The binder covered a patch of β-strands and loops on a Nudix hydrolase domain-containing protein from the Terrabacteria group. This surface mixed hydrophobic and aromatic side chains with acidic and basic ones. All structures and binding effects described here were predicted by computation, and none was measured.

Target sequence: MRKGIIRPLAICIFQKGDSILVSEGIDPKTGNYFYRPVGGGIEYGERSSDAVIREVKEEIGADICHLKLLGTLENIFTYDGDLGHEIVQVYAADFIDSSYYNLSIFKGKEDNGIEFDVMWKPLSDFQKESRLVPEGLFELLKSKVSKLSS

Starting design, a 91-residue helical minibinder: QSDLDLAVAFAKAALRAVERAIRDDPELQREAERRLRFFLEAARYAQRKYQEDKKKGGSSAELARYRRQLRRLARSFFRRLIRILRRYRHQ

Backbone model:
Amino acid sequence: MRKGIIRPLAICIFQKGDSILVSEGIDPKTGNYFYRPVGGGIEYGERSSDAVIREVKEEIGADICHLKLLGTLENIFTYDGDLGHEIVQVYAADFIDSSYYNLSIFKGKEDNGIEFDVMWKPLSDFQKESRLVPEGLFELLKSKVSKLSS
Amino acid sequence: QSDLDLAVAFAKAALRAVERAIRDDPELQREAERRLRFFLEAARYAQRKYQEDKKKGGSSAELARYRRQLRRLARSFFRRLIRILRRYRHQ
């Protein structure tokens, strides 16, 4: 176990109207739900843009285009008593296969083979009711996504 | 174990009651079922962690922490079911 590691991550934002694509999880310690975009770790020697393409393909089987870097976030958090520290490159992209925009809920798969649900969720839900992670992502998206979508 | 079995039984009974109330809305039924799935996965994880801690020289503190965790998970589950019922009635 390697504690005290700063993990470089890349995540991808897909937009459908006022909604973004997120996965839903529950913190087993608190019982609180949280939502995060698809993505994962940047490998040694890998550009973050390539990492996001790879992770989206691995997790939800999708090919993507029109990649744009929206910003970089720091995420310092506690999960199950352990401190976590991440540097997160936030990309936006489009699905090449437009059928992904017609699904309400579909399956993703983590590196360990565990399946998870992915869903379109209005960005406004994260104002007060739902927790969007990493911290700072909601504010970043408010400033960038509305400008991009217009 | 009896704590987990009881919590699961109450959660399943609550789900069945909600499903009867919303039987003409398949999307909300699927959401309610997803809430049960999350509860079951988290509760079973909590039980496994408790059993591991108990093997290391368990105490009443470990049992108390486990029971608090189950209560938190149950409250989260029931709150979500209540929100589903509220949304159904306001359609």
């Amino acid at each position: 176990m390697r504690k005290g590691i700063i993990r470089p991550l890349a995540i991808c934002i897909f937009q459908k109207g006022d909604s973004i694509l997120v996965s839903e999880g529950i913190d087993p310690k608190t019982g609180n739900y949280f939502y995060r975009p698809v993505g994962g770790g940047i490998e040694y020697g890998e550009r973050s843009s390539d990492a996001v393409i790879r992770e989206v393909k691995e997790e939800i089987g999708a090919d993507i285009c029109h990649l744009k870097l929206l910003g970089t976030l720091e995420n310092i958090f506690t999960y199950d008593g352990d401190l976590g520290h991440e540097i997160v490159q936030v990309y936006a992209a489009d699905f090449i296969d437009s059928s992904y925009y017609n699904l309400s809920i579909f399956k993703g798969k983590e590196d360990n083979g565990i399946e998870f649900d992915v869903m379109w969720k209005p960005l406004s839900d994260f104002q007060k009711e739902s927790r969007l992670v990493p911290e700072g992502l909601f504010e970043l998206l408010k400033s960038k996504v509305s400008k991009l979508s217009s | 174990q009896s704590d987990l079995d009881l919590a699961v039984a109450f959660a399943k009974a609550a789900l069945r009651a909600v499903e009867r109330a919303i039987r003409d809305d398949p999307e909300l039924q699927r959401e309610a079922e997803r809430r049960l799935r999350f509860f079951l996965e988290a509760a079973r994880y909590a039980q496994r962690k408790y059993q591991e801690d108990k093997k290391k020289g368990g105490s009443s503190a470990e049992l108390a922490r486990y029971r608090r965790q189950l209560r938190r998970l149950a409250r989260s589950f029931f709150r979500r079911l209540i929100r589903i019922l509220r949304r159904y009635r306001h359609q």

## Variant 1: F38M

F38M replaced a phenylalanine in helix 2 of the binder. The starting design had no reliable modelled placement on the target, so the contacts of Phe38 were unknown. After F38M, the binder showed a predicted gain in affinity.

Met38 lay against the target's Glu24, Gly25, Ile26 and Tyr33. A flexible, nonpolar chain probably fitted this strand surface better than a rigid ring. The variant became the working design.

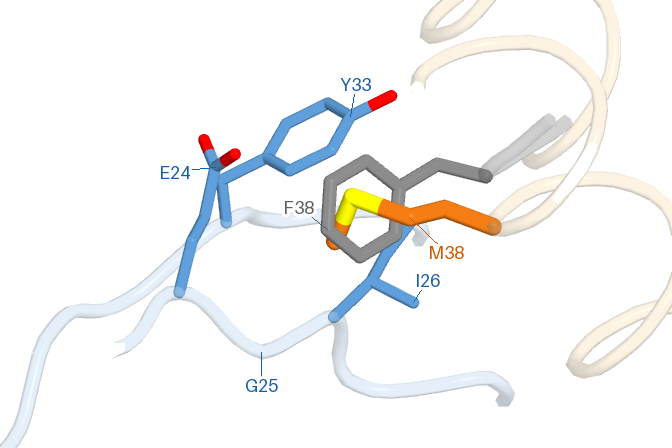
F38M beside target Glu24, Gly25, Ile26 and Tyr33, with the old side chain gray, the new one orange and target residues blue. Dashes in these pictures mark polar contacts in a single prediction; the text counts only contacts that most of the models share.

## Variant 2: R80Y

R80Y altered helix 3, where the binder's Arg80 formed a salt bridge with target Glu24 and rested on target Tyr33. The substitution seemed to diminish predicted affinity sharply.

The complex could no longer be modelled with confidence. A bulky, neutral ring may have been a poor substitute for a long, flexible cation next to Glu24. Arg80 was retained.

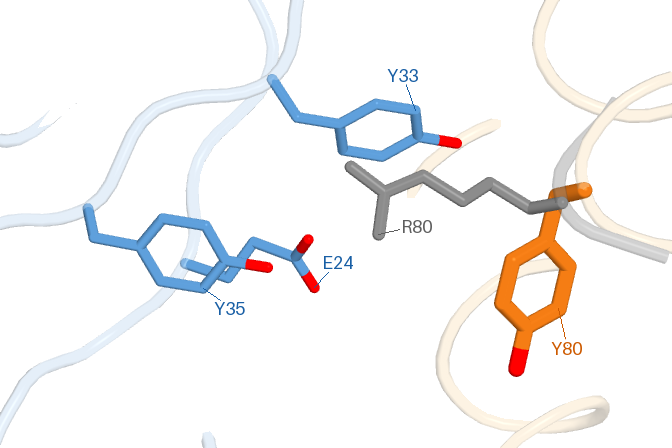
R80Y, overlaid on the earlier design's pose, with target Glu24, Tyr33 and Tyr35.

## Variant 3: A42P

A42P changed a helix 2 alanine that sat against Pro28 in a target loop. With this substitution, computed binding went down steeply.

No dependable binding mode emerged. Proline lacks the amide hydrogen needed for helical hydrogen bonding, and it probably distorted the helix that carried the binder's Met38. Ala42 was kept.

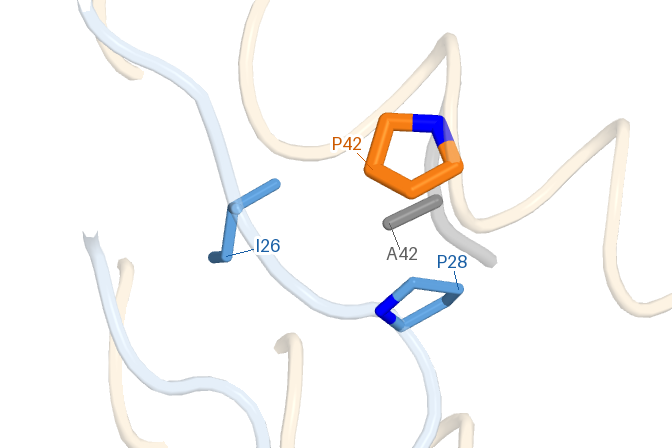
A42P with target Ile26 and Pro28.

## Variant 4: R72Y

R72Y replaced a helix 3 arginine that hydrogen-bonded to the backbone of target Lys29 and lay against target Thr30. The edited binder was predicted to bind less strongly.

Its position on the target became uncertain. Tyrosine may have been too rigid to follow the loop as arginine had. The substitution was dropped.

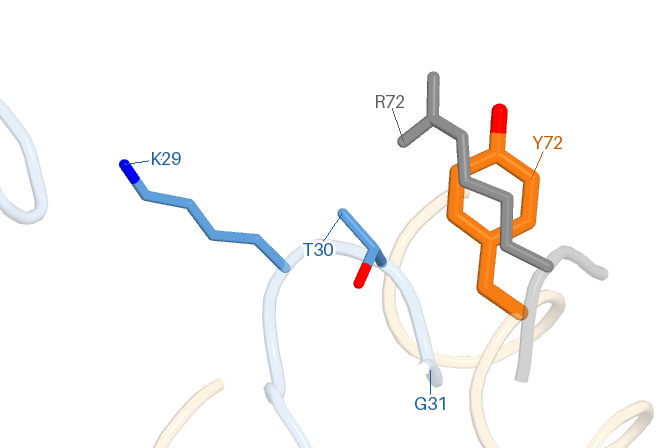
R72Y with target Lys29, Thr30 and Gly31.

## Variant 5: Q69H

Q69H also lay in helix 3, where Gln69 hydrogen-bonded to the backbone of target Pro28 and touched both Pro28 and Lys29. The binder with Q69H underperformed the working design by a wide margin in the prediction.

The variant had no well-defined placement. Histidine can donate a hydrogen bond, but its ring probably could not reproduce the reach and angle of the glutamine amide. Gln69 stayed.

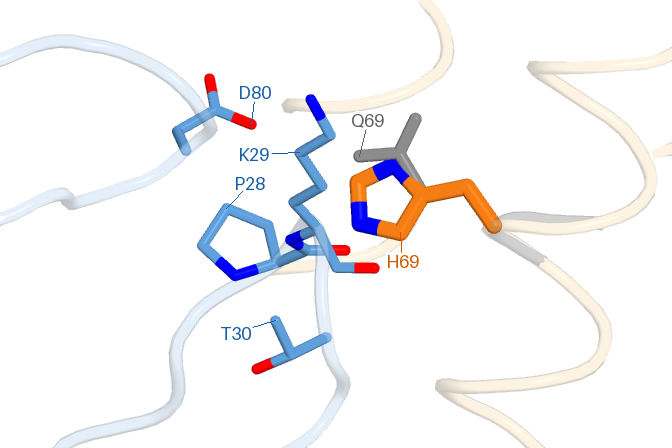
Q69H, overlaid on the earlier design's pose, with target Pro28, Lys29, Thr30 and Asp80.

## Variant 6: R35L

R35L exchanged a helix 2 arginine that formed a salt bridge with target Glu24. After the substitution, the binder showed a loss in predicted affinity.

Leu35 rested on target Tyr33 but offered Glu24 no polar partner. The nonpolar contact apparently did not make up for this, and the variant was set aside.

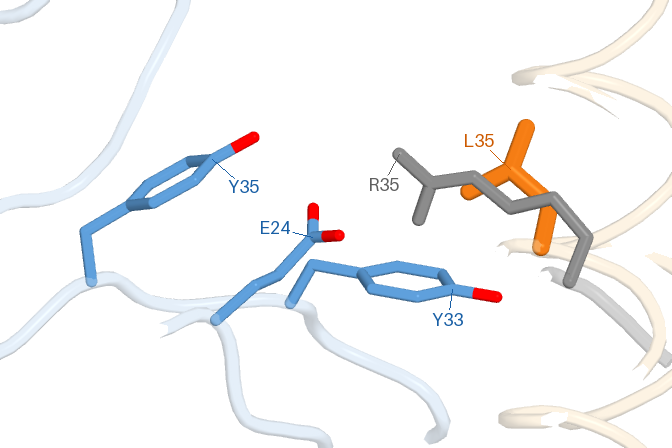
R35L with the target's Glu24, Tyr33 and Tyr35.

## Variant 7: R80K

R80K returned to the helix 3 arginine that paired with target Glu24 and leaned on target Tyr33. The substitution seemed to leave computed affinity essentially intact.

Lys80 kept the Tyr33 contact without the salt bridge, so that ion pair appeared dispensable. Together with R80Y, this suggested that a flexible, positively charged chain was what suited the position. The working design kept arginine.

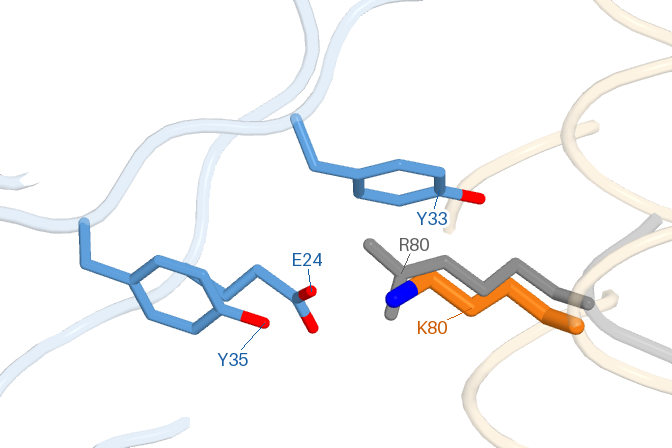
R80K with target Glu24, Tyr33 and Tyr35.

## Variant 8: R37H

R37H affected helix 2, where Arg37 made a salt bridge with Asp117 on a target strand. Predicted binding went down with this change.

His37 made no persistent contact with the target. Shorter than arginine and mostly uncharged at neutral pH, it was probably unable to engage the carboxylate. Arg37 was retained.

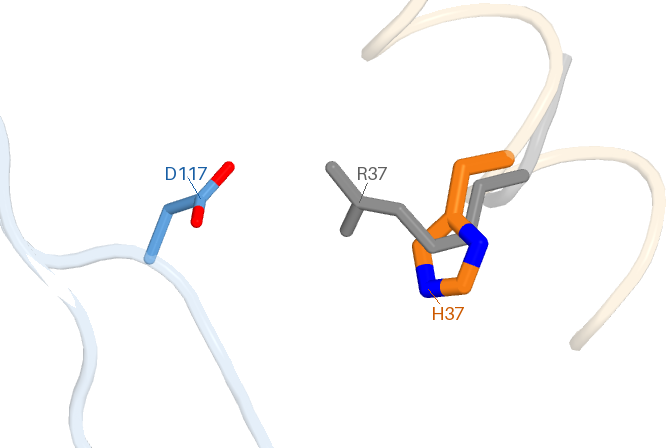
R37H with target Asp117.

## Variant 9: L73M

L73M replaced a helix 3 leucine that nestled against target Ile26 and Pro28. The edited binder was expected to bind much less strongly.

No trustworthy model of the complex resulted. Both side chains are hydrophobic, so the branched shape of leucine may have mattered, although the contacts did not explain so large an effect. Leu73 was kept.

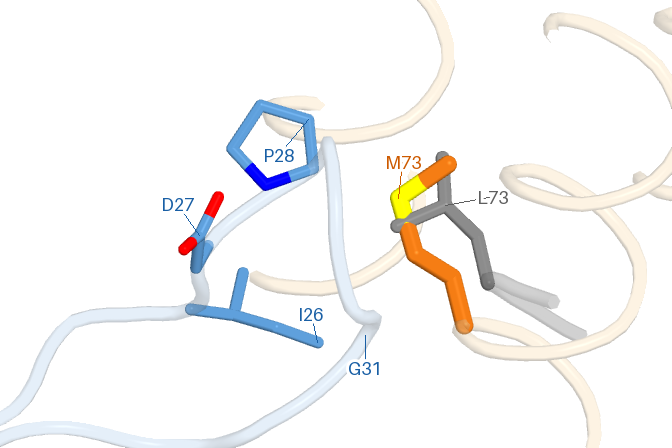
L73M with target Ile26, Asp27, Pro28 and Gly31.

## Variant 10: Y45H

Y45H changed a helix 2 tyrosine that touched target Pro28 and Asp80 and hydrogen-bonded to the latter. The binder with Y45H was predicted to outbind the working design by a wide margin.

His45 kept the same partners and a hydrogen bond, so the contacts alone did not account for the gain. The smaller ring may have fitted more comfortably between the two target loops. Y45H joined F38M in the working design.

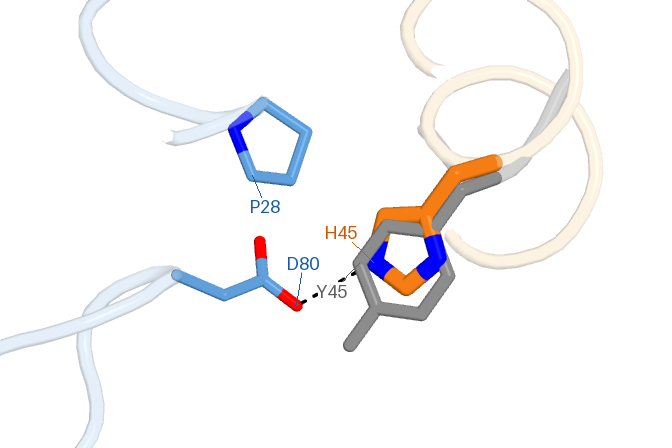
Y45H with target Pro28 and Asp80.

## Variant 11: R72N

R72N shortened the helix 3 side chain that hydrogen-bonded to the backbone of target Lys29. After R72N, predicted affinity was roughly at parity with the working design.

Asn72 only grazed target Lys29, Thr30 and Gly31. The binder's His45 also stopped packing against target Asp80, and its Gln69 lost the hydrogen bond to target Pro28. The contacts did not explain why these losses cost so little. The substitution was not adopted.

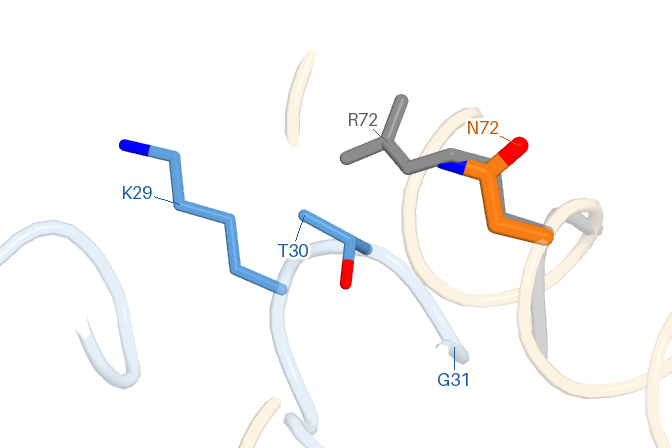
R72N with target Lys29, Thr30 and Gly31.

## Variant 12: R35Y

R35Y revisited the helix 2 arginine that paired with target Glu24 and by now also touched target Tyr33. The substitution seemed to enhance predicted affinity.

The binder's Tyr35 hydrogen-bonded to Glu24 and lay against both target residues, while its Ser76 gained contact with Tyr33. Tyrosine probably succeeded by combining a broad packing surface with the polar group that leucine had lacked. R35Y was carried forward.

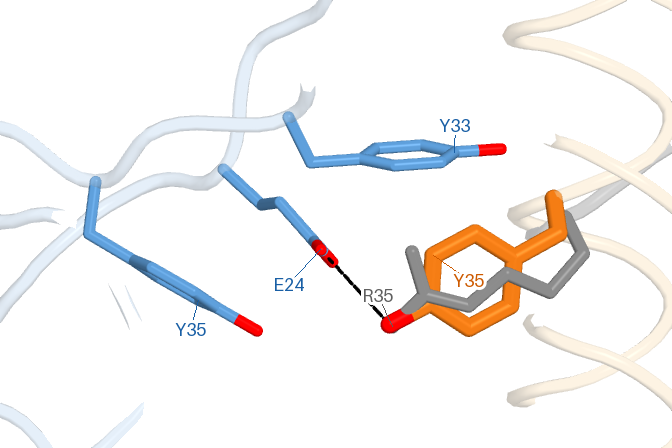
R35Y with the target's own Glu24, Tyr33 and Tyr35.

## Variant 13: R72N

R72N was tested again, now alongside R35Y, with Arg72 still hydrogen-bonded to the backbone of target Lys29. This time, modelled binding went down.

Asn72 again merely brushed target Lys29, Thr30 and Gly31, although the binder's Gln69 gained packing against target Pro28. Asparagine was probably too short to hold the loop, at a cost that seemed to depend on the surrounding interface. Arg72 stayed.

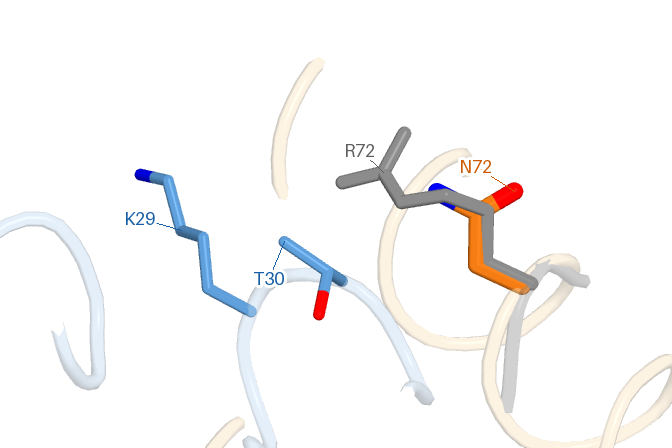
R72N with target Lys29 and Thr30.

## Variant 14: D5E

D5E lengthened an acidic residue in helix 1 that had no lasting contact with the target. The edited binder was predicted to bind about as strongly as before.

Glu5 likewise stayed clear of the target, consistent with a conservative change outside the interface having little effect. Asp5 was retained.

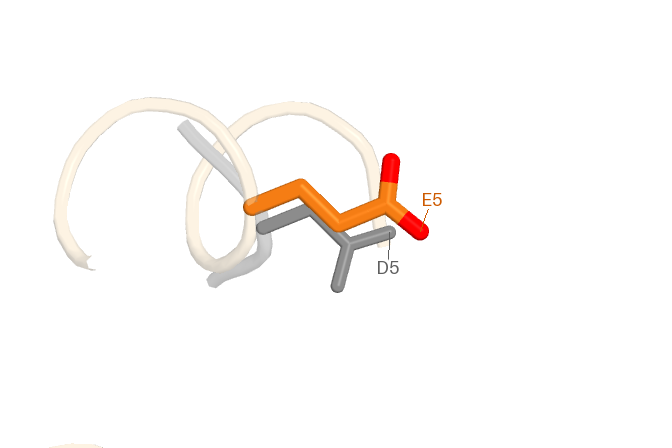
D5E, with no target residue near enough to be drawn.

## Variant 15: R34A

R34A truncated a helix 2 arginine that lay against target Asp117 and Met119 and formed a salt bridge with Asp117. The binder with R34A fell far short of the working design in predicted affinity.

Its binding mode could not be established. Alanine removed both the charge and the long aliphatic chain, and either loss may have contributed. Arg34 was kept.

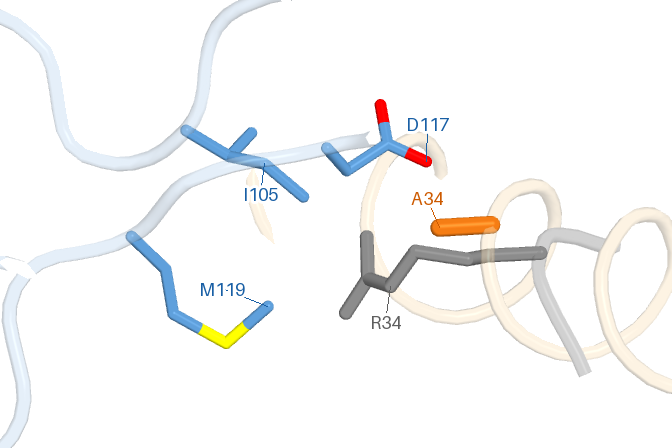
R34A with target Ile105, Asp117 and Met119.

## Final design and target preferences

The best design was variant 12, which combined F38M, Y45H and R35Y. It was predicted to bind far better than the starting design, and its interface was modelled with confidence.

Final sequence: QSDLDLAVAFAKAALRAVERAIRDDPELQREAERYLRMFLEAARHAQRKYQEDKKKGGSSAELARYRRQLRRLARSFFRRLIRILRRYRHQ

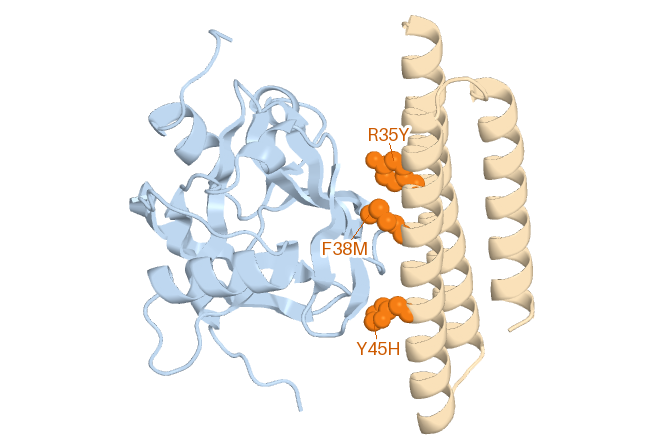
The final complex, with the target pale blue, the binder pale orange and the side chains that differ from the start as orange spheres.

Helices 2 and 3 of the binder carried the interface. On the strands around target Glu24, Ile26 and Tyr33, the predictions favored flexible, nonpolar methionine at binder position 38 and tyrosine, able both to pack and to hydrogen-bond, at 35. They accepted arginine or lysine at 80. Near target Asp117, they favored arginines at 34 and 37, even though Arg37 sat close to the like-charged target Lys107.

Around target Pro28, the predictions favored small Ala42, branched Leu73 and compact His45, which also hydrogen-bonded to target Asp80. The binder's Gln69 and Arg72 supplied the reach to bond with the loop backbone. Its Lys49 formed a salt bridge with target Asp80 and its Ser76 hydrogen-bonded to the backbone of target Gly31, but neither was varied.

The predictions argued against proline at binder position 42, rings at 69, 72 and 80, methionine at 73, a purely nonpolar side chain at 35, and short, uncharged replacements for the arginines facing target Asp117.